Student: How can a small helical protein grip a surface where greasy side chains, charges and exposed backbone lie side by side? That is the problem posed by this site on an excisionase from Pseudomonadota.

The target sequence is: MGNASQWVLIKRFAEITGYSENAVRHKIKGGVWIEGRVWRKAPDGRIFVNLGEFERWVESDALIKAF

The starting minibinder, 94 residues long, is: SSLKEQIMRILRRIRDEVDRRAEEEGVSPEEYEKNPKAYIYYTALTFLGSFVVALLGGNADEFLRNMRDFFEEKEELRHLLPLVEEVKDLYMRL

In silico complex, binder last:
Amino acid sequence: MGNASQWVLIKRFAEITGYSENAVRHKIKGGVWIEGRVWRKAPDGRIFVNLGEFERWVESDALIKAF
Amino acid sequence: SSLKEQIMRILRRIRDEVDRRAEEEGVSPEEYEKNPKAYIYYTALTFLGSFVVALLGGNADEFLRNMRDFFEEKEELRHLLPLVEEVKDLYMRL
């Protein structure tokens, strides 16, 4: 699908990014990624992560360095 | 705006100091799950990135609160808390 927003399960997110599932769960549990923005619990209880918001987070270091 | 630029410059100072401490202590991002100091330093860096994204997206209230609490709680980061408070003061003027 050509939709700009992509929500993927933690397992798929880890496969795409190279993080371990544990590392992803640690970031979620630690509050560094805000629920509803970077990650959400779907009505069936599964946790999804937003690839677009993750990419913005990855790029944020370049923004900090520009100043 | 000028306030956002001031915030970004302070965030860079915080980032640079956390990077320096991580390098001085010989910790790396790959140790995140196994080394408590790696967890602390790289969580701090994650907060900075998340705050920047939230700030540019229009609302960073919750990130700022969480980030400040984390820097206050962790002994390794507490010396940077005054800079985080300066960011808060500037953010509240936006």

Tutor: We can compare each substitution with the best design so far, called the reference. Every structure and outcome we discuss is predicted by computer rather than measured.

Student: The first round changes the binder's arginine 12 to lysine, in helix 1. What does the arginine touch?

Tutor: That is unclear, since the starting design cannot be placed reliably on the target. The variant ranks higher and becomes the reference. Lys12 lies against the target's Lys65 and Phe67. Its slimmer tip may fit better there, though we have no earlier contacts to compare.

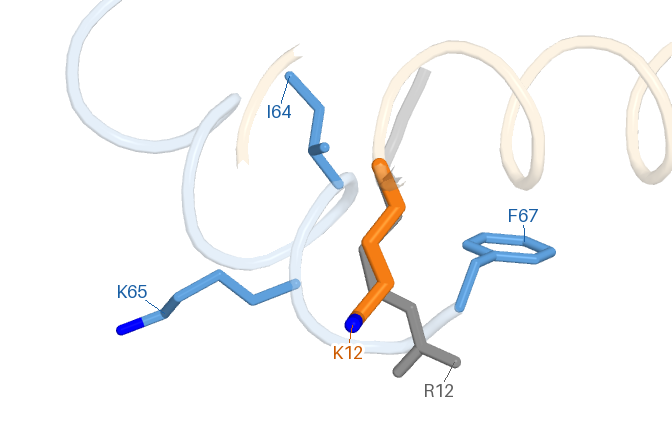
Arginine 12 to lysine, with the old side chain gray, the new one orange, and target residues Ile64, Lys65 and Phe67 blue. The close-ups each come from a single predicted structure, whose polar contacts are dashed; the description keeps to bonds found in a majority of the models.

Student: What about phenylalanine 63 to isoleucine, in helix 3?

Tutor: Phe63 rests on Val32 and Ile34 in a target loop. Isoleucine makes a far better predicted binder and is carried forward. It keeps both partners, while binder Glu62 reaches target Ile34 and binder Asn66 gains a hydrogen bond to the backbone of target Gly31. A smaller hydrophobic group probably lets the helix settle against the loop.

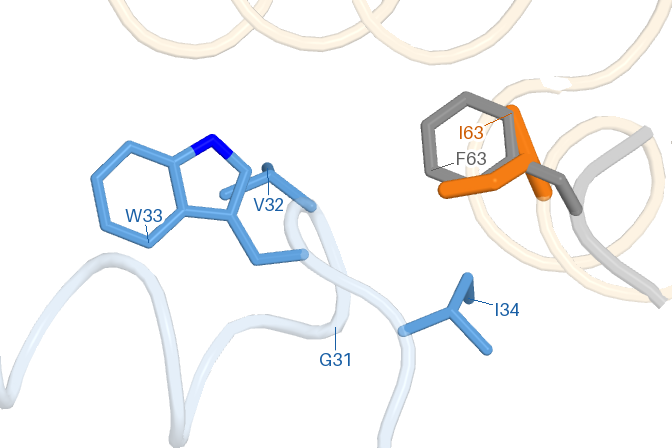
Phenylalanine 63 to isoleucine, beside target Gly31, Val32, Trp33 and Ile34.

Student: And leucine 48 to alanine, in helix 2?

Tutor: Leu48 only grazes the target's Ile64. This design ranks far lower, with no dependable arrangement of the complex, so leucine stays. Such a light contact doesn't explain the drop; perhaps leucine supports the binder's own fold.

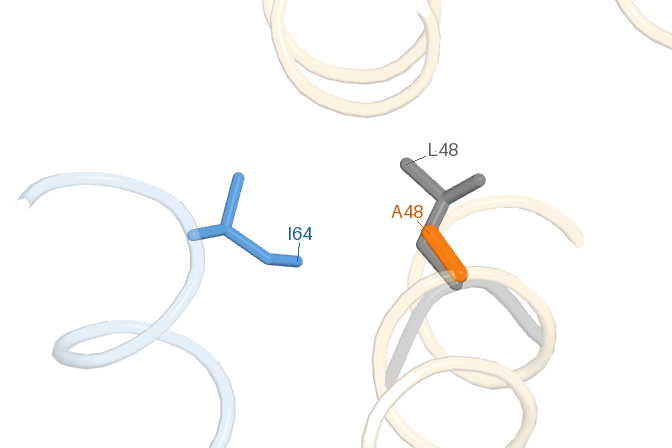
Leucine 48 to alanine, near target Ile64.

Student: What comes of changing threonine 46 to valine, on the same helix?

Tutor: Thr46 sits against target Val32 and Trp57, and its backbone hydrogen-bonds to that tryptophan. Valine ranks far below the reference. Those contacts survive, though elsewhere binder Tyr32 loses target Ala23. Since valine is much like threonine with a methyl replacing the hydroxyl, the position seems to prefer some polarity.

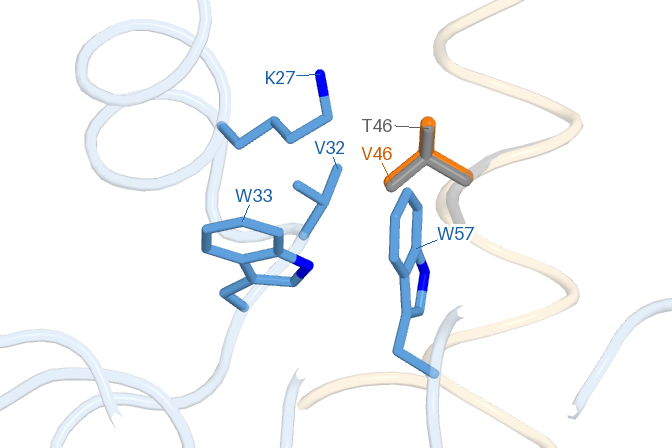
Threonine 46 to valine, with target Lys27, Val32, Trp33 and Trp57.

Student: Suppose we change leucine 48 to phenylalanine, where the leucine just brushes target Ile64.

Tutor: The result is a far poorer predicted binder. The ring makes fuller contact with Ile64, but in helix 1, binder Glu5 and Arg9 lose target Phe67, and binder Met8 loses target Leu63. The bulk may shift the neighboring packing. With alanine also disfavored, leucine looks well sized for this spot.

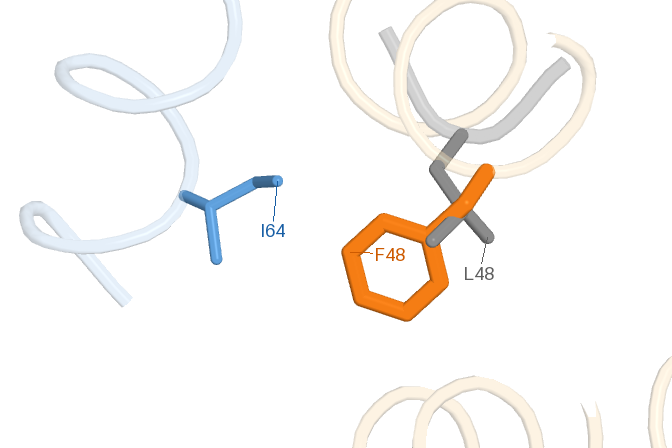
Leucine 48 to phenylalanine, next to target Ile64.

Student: How does leucine 56 to glutamine fare, further along helix 2?

Tutor: Leu56 makes only glancing contact with target Leu63. The ranking is about unchanged, and the reference keeps leucine. Glutamine skims the same residue, suggesting a peripheral position that tolerates either a greasy or a polar group.

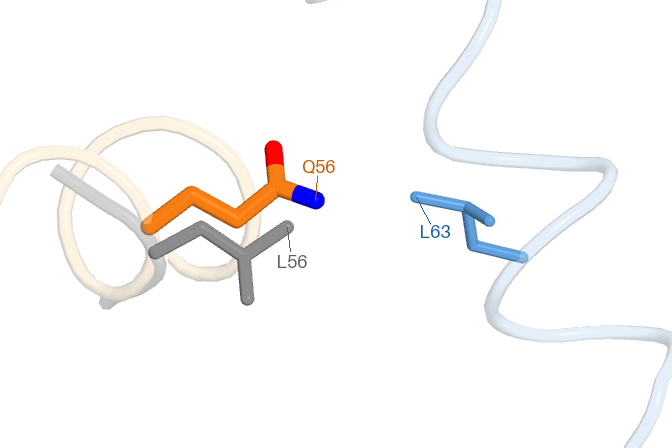
Leucine 56 to glutamine, near target Leu63.

Student: Back in helix 1, what about methionine 8 to alanine?

Tutor: Met8 spans a hydrophobic patch formed by target Leu63, Ile64 and Phe67. With alanine, the design ranks far lower. Ala8 reaches only Phe67, and binder Arg9, Lys12 and Arg15 also lose packing. A methyl group is probably too short to cover the patch and steady the helix.

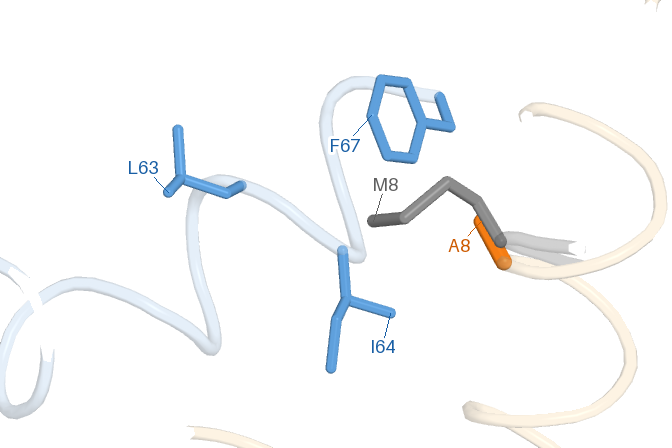
Methionine 8 to alanine, facing target Leu63, Ile64 and Phe67.

Student: The next round takes glycine 49 to leucine, in helix 2.

Tutor: Gly49 lightly touches target Trp57, Ser60 and Ile64. Leucine gives a far poorer predicted binder, whose placement on the target becomes uncertain. The helices likely approach too closely here to admit a large side chain.

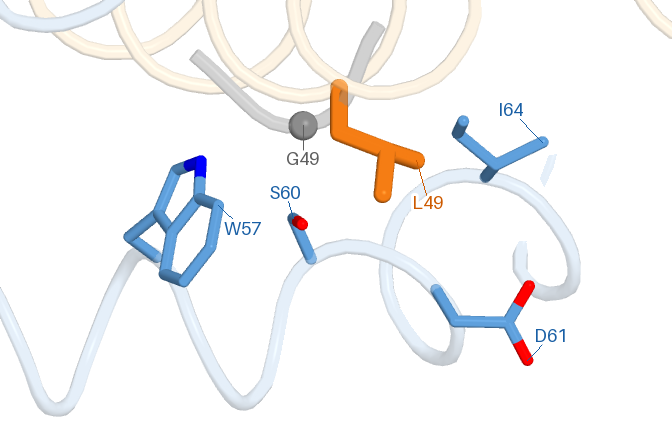
Glycine 49 to leucine, opposite target Trp57, Ser60, Asp61 and Ile64.

Student: What happens with arginine 15 to tyrosine, in helix 1?

Tutor: Arg15 forms a salt bridge with target Asp61 and lies along Ile64 and Lys65, close to that lysine's like charge. The substitution ranks far lower. Tyrosine retains the packing and hydrogen-bonds to Asp61 and Lys65, but these bonds apparently cannot replace the charge pair, even with the repulsion removed.

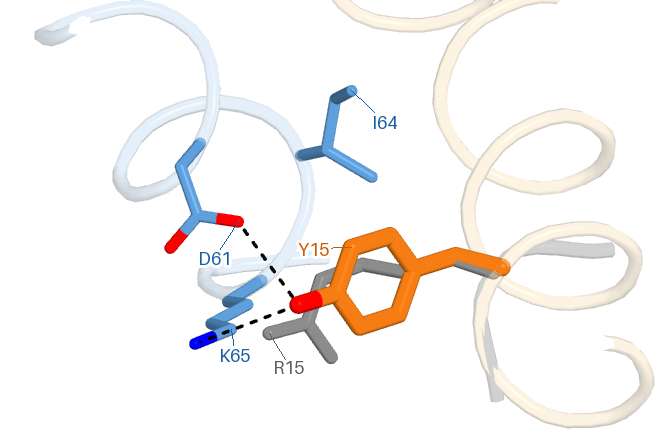
Arginine 15 to tyrosine, with target Asp61, Ile64 and Lys65.

Student: And glycine 49 to serine, at that close approach to target Trp57, Ser60 and Ile64?

Tutor: Serine ranks far lower, so glycine remains. Ser49 meets Trp57 and hydrogen-bonds to Ser60 through both backbone and side chain. Those gains don't account for the result. Taken with leucine, it suggests that even a small side chain crowds this position.

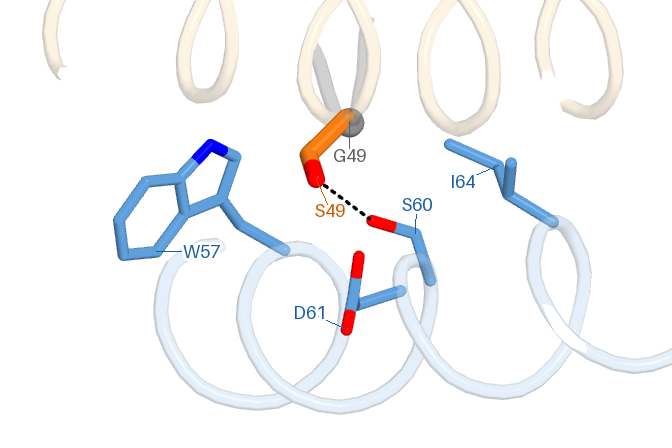
Glycine 49 to serine, opposite target Trp57, Ser60, Asp61 and Ile64.

Student: Binder Met8 covers target Leu63, Ile64 and Phe67. What if we change methionine 8 to phenylalanine?

Tutor: It ranks about level with the reference, which retains methionine. The ring reaches the same target residues. Set beside alanine, this implies that hydrophobic reach matters more here than exact shape.

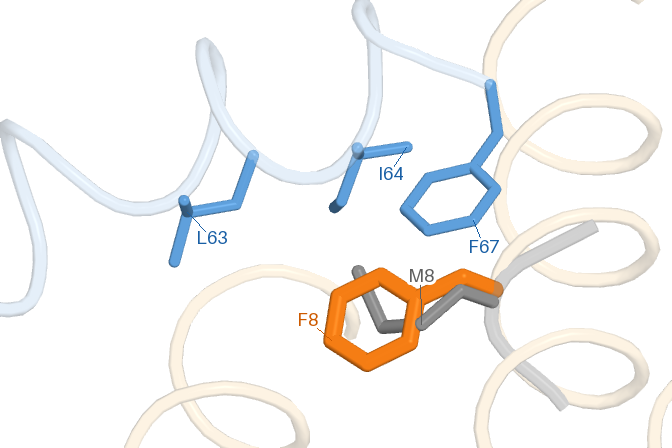
Methionine 8 to phenylalanine, facing target Leu63, Ile64 and Phe67.

Student: How about isoleucine 63 to alanine?

Tutor: Ile63 leans on target Val32 and Ile34. Alanine makes a poorer predicted binder, holding on to Ile34 but losing Val32. A medium-sized side chain seems to suit this loop, with alanine too short and phenylalanine too bulky.

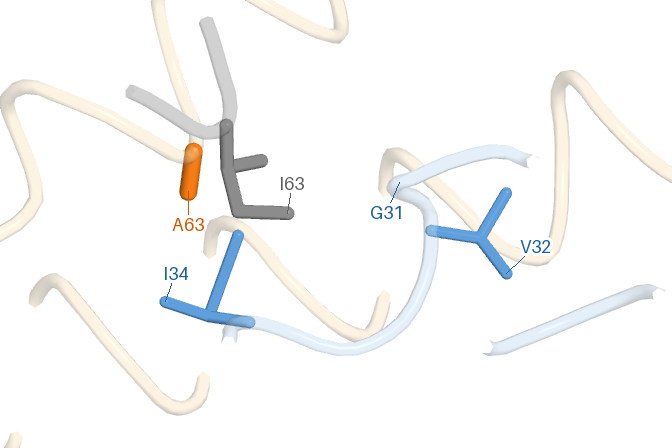
Isoleucine 63 to alanine, beside target Gly31, Val32 and Ile34.

Student: What does phenylalanine 47 to isoleucine do in helix 2?

Tutor: Phe47 lies over target Gly31 and Val32. The variant ranks far lower and has no trustworthy docked structure. Glycine leaves the target backbone accessible, and a flat ring may cover it in a way that a branched side chain cannot.

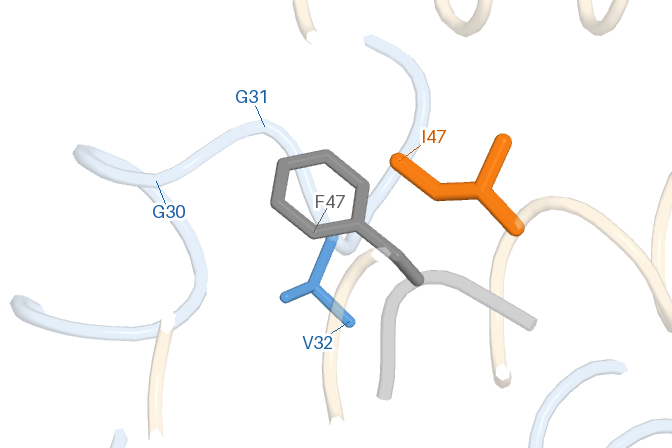
Phenylalanine 47 to isoleucine, by target Gly30, Gly31 and Val32.

Student: Now take threonine 46 to tryptophan. The threonine touches target Val32 and Trp57.

Tutor: That design ranks lower than the reference. Trp46 keeps those contacts and the backbone hydrogen bond, and adds target Tyr19, Lys27, Trp33 and Phe54. Touching more of the target is not enough, possibly because the large ring crowds the site or screens Lys27 from water without balancing its charge.

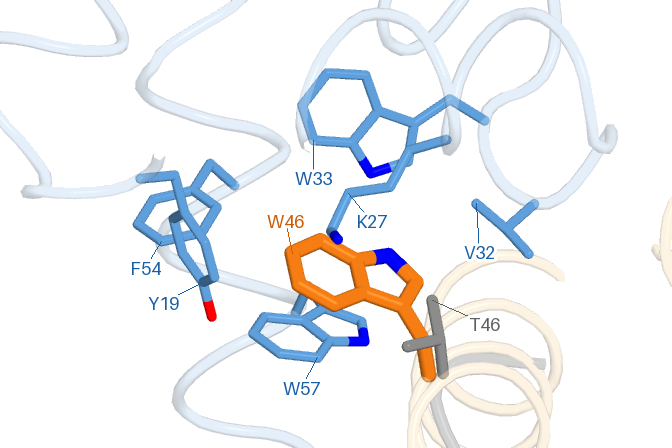
Threonine 46 to tryptophan, among target Tyr19, Lys27, Val32, Trp33, Phe54 and Trp57.

Student: And asparagine 66 to methionine, in helix 3?

Tutor: Asn66 hydrogen-bonds to the backbone of target Gly31. Methionine yields a far poorer predicted binder, and the complex can no longer be modelled with confidence. Its side chain cannot donate a hydrogen bond, so an anchor to the loop is probably lost.

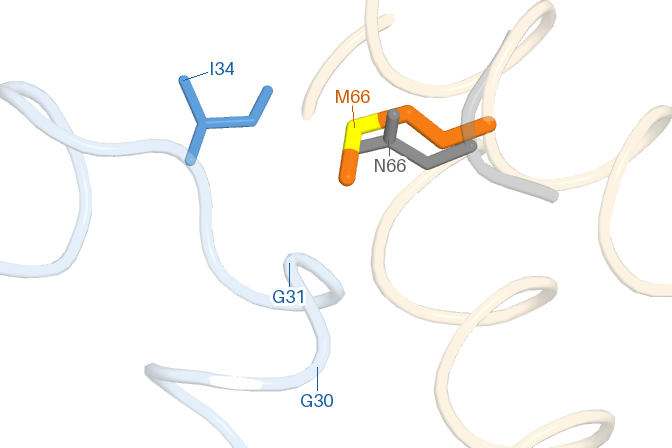
Asparagine 66 to methionine, near target Gly30, Gly31 and Ile34.

Student: What about threonine 46 to aspartate?

Tutor: Thr46 still rests on target Val32 and Trp57, with its backbone bonded to the latter. Aspartate ranks far higher and enters the reference. It preserves those contacts and adds a salt bridge to target Lys27. Binder Lys12 also reaches target Ile64, and binder Ser50 hydrogen-bonds to Trp57, but each of those appears in low-ranking variants too. The charge pair is therefore the likelier cause, and neither valine nor tryptophan can supply it.

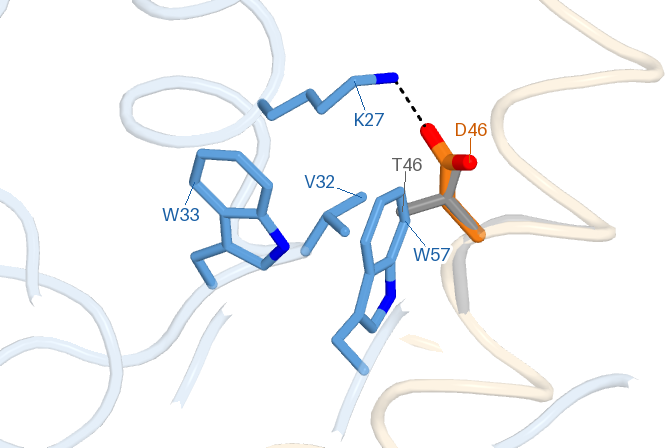
Threonine 46 to aspartate, with target Lys27, Val32, Trp33 and Trp57.

Student: Which design ranks highest overall?

Tutor: The one combining arginine 12 to lysine, phenylalanine 63 to isoleucine and threonine 46 to aspartate. It is a far better predicted binder than the start, with a confidently modelled interface.

Its sequence is: SSLKEQIMRILKRIRDEVDRRAEEEGVSPEEYEKNPKAYIYYTALDFLGSFVVALLGGNADEILRNMRDFFEEKEELRHLLPLVEEVKDLYMRL

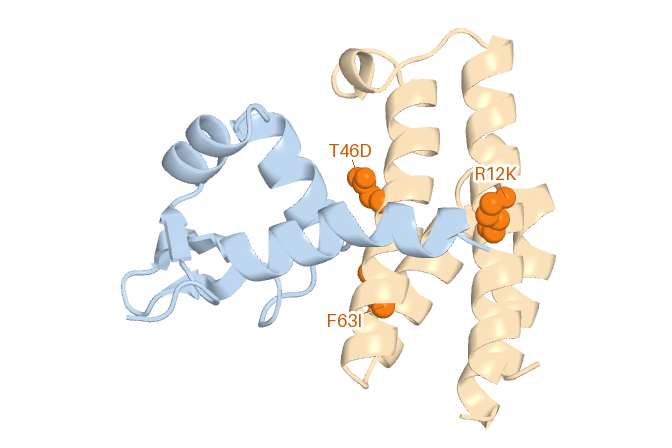
The whole final complex, with the target pale blue, the binder pale orange, and side chains that differ from the start as orange spheres.

Student: So what does this target want from a binder?

Tutor: The predictions favor hydrophobic packing flanked by matched charges. Binder position 46 does best with an acid facing target Lys27, and position 15 with arginine facing target Asp61. The target's Leu63, Ile64 and Phe67 call for a large hydrophobic residue at binder position 8, either methionine or phenylalanine, with lysine nearby at 12. For the target loop from Gly31 to Ile34, the favored binder residues are an aromatic ring at 47, a medium hydrophobic side chain at 63 and a hydrogen-bonding asparagine at 66.

They also favor keeping glycine at 49 and leucine at 48, however light their contacts look, while 56 is more forgiving. They argue against trimming the hydrophobic anchors to alanine, adding bulk where the helices meet, or giving up a salt bridge or the loop hydrogen bond. Extra contacts alone do not make a better predicted binder.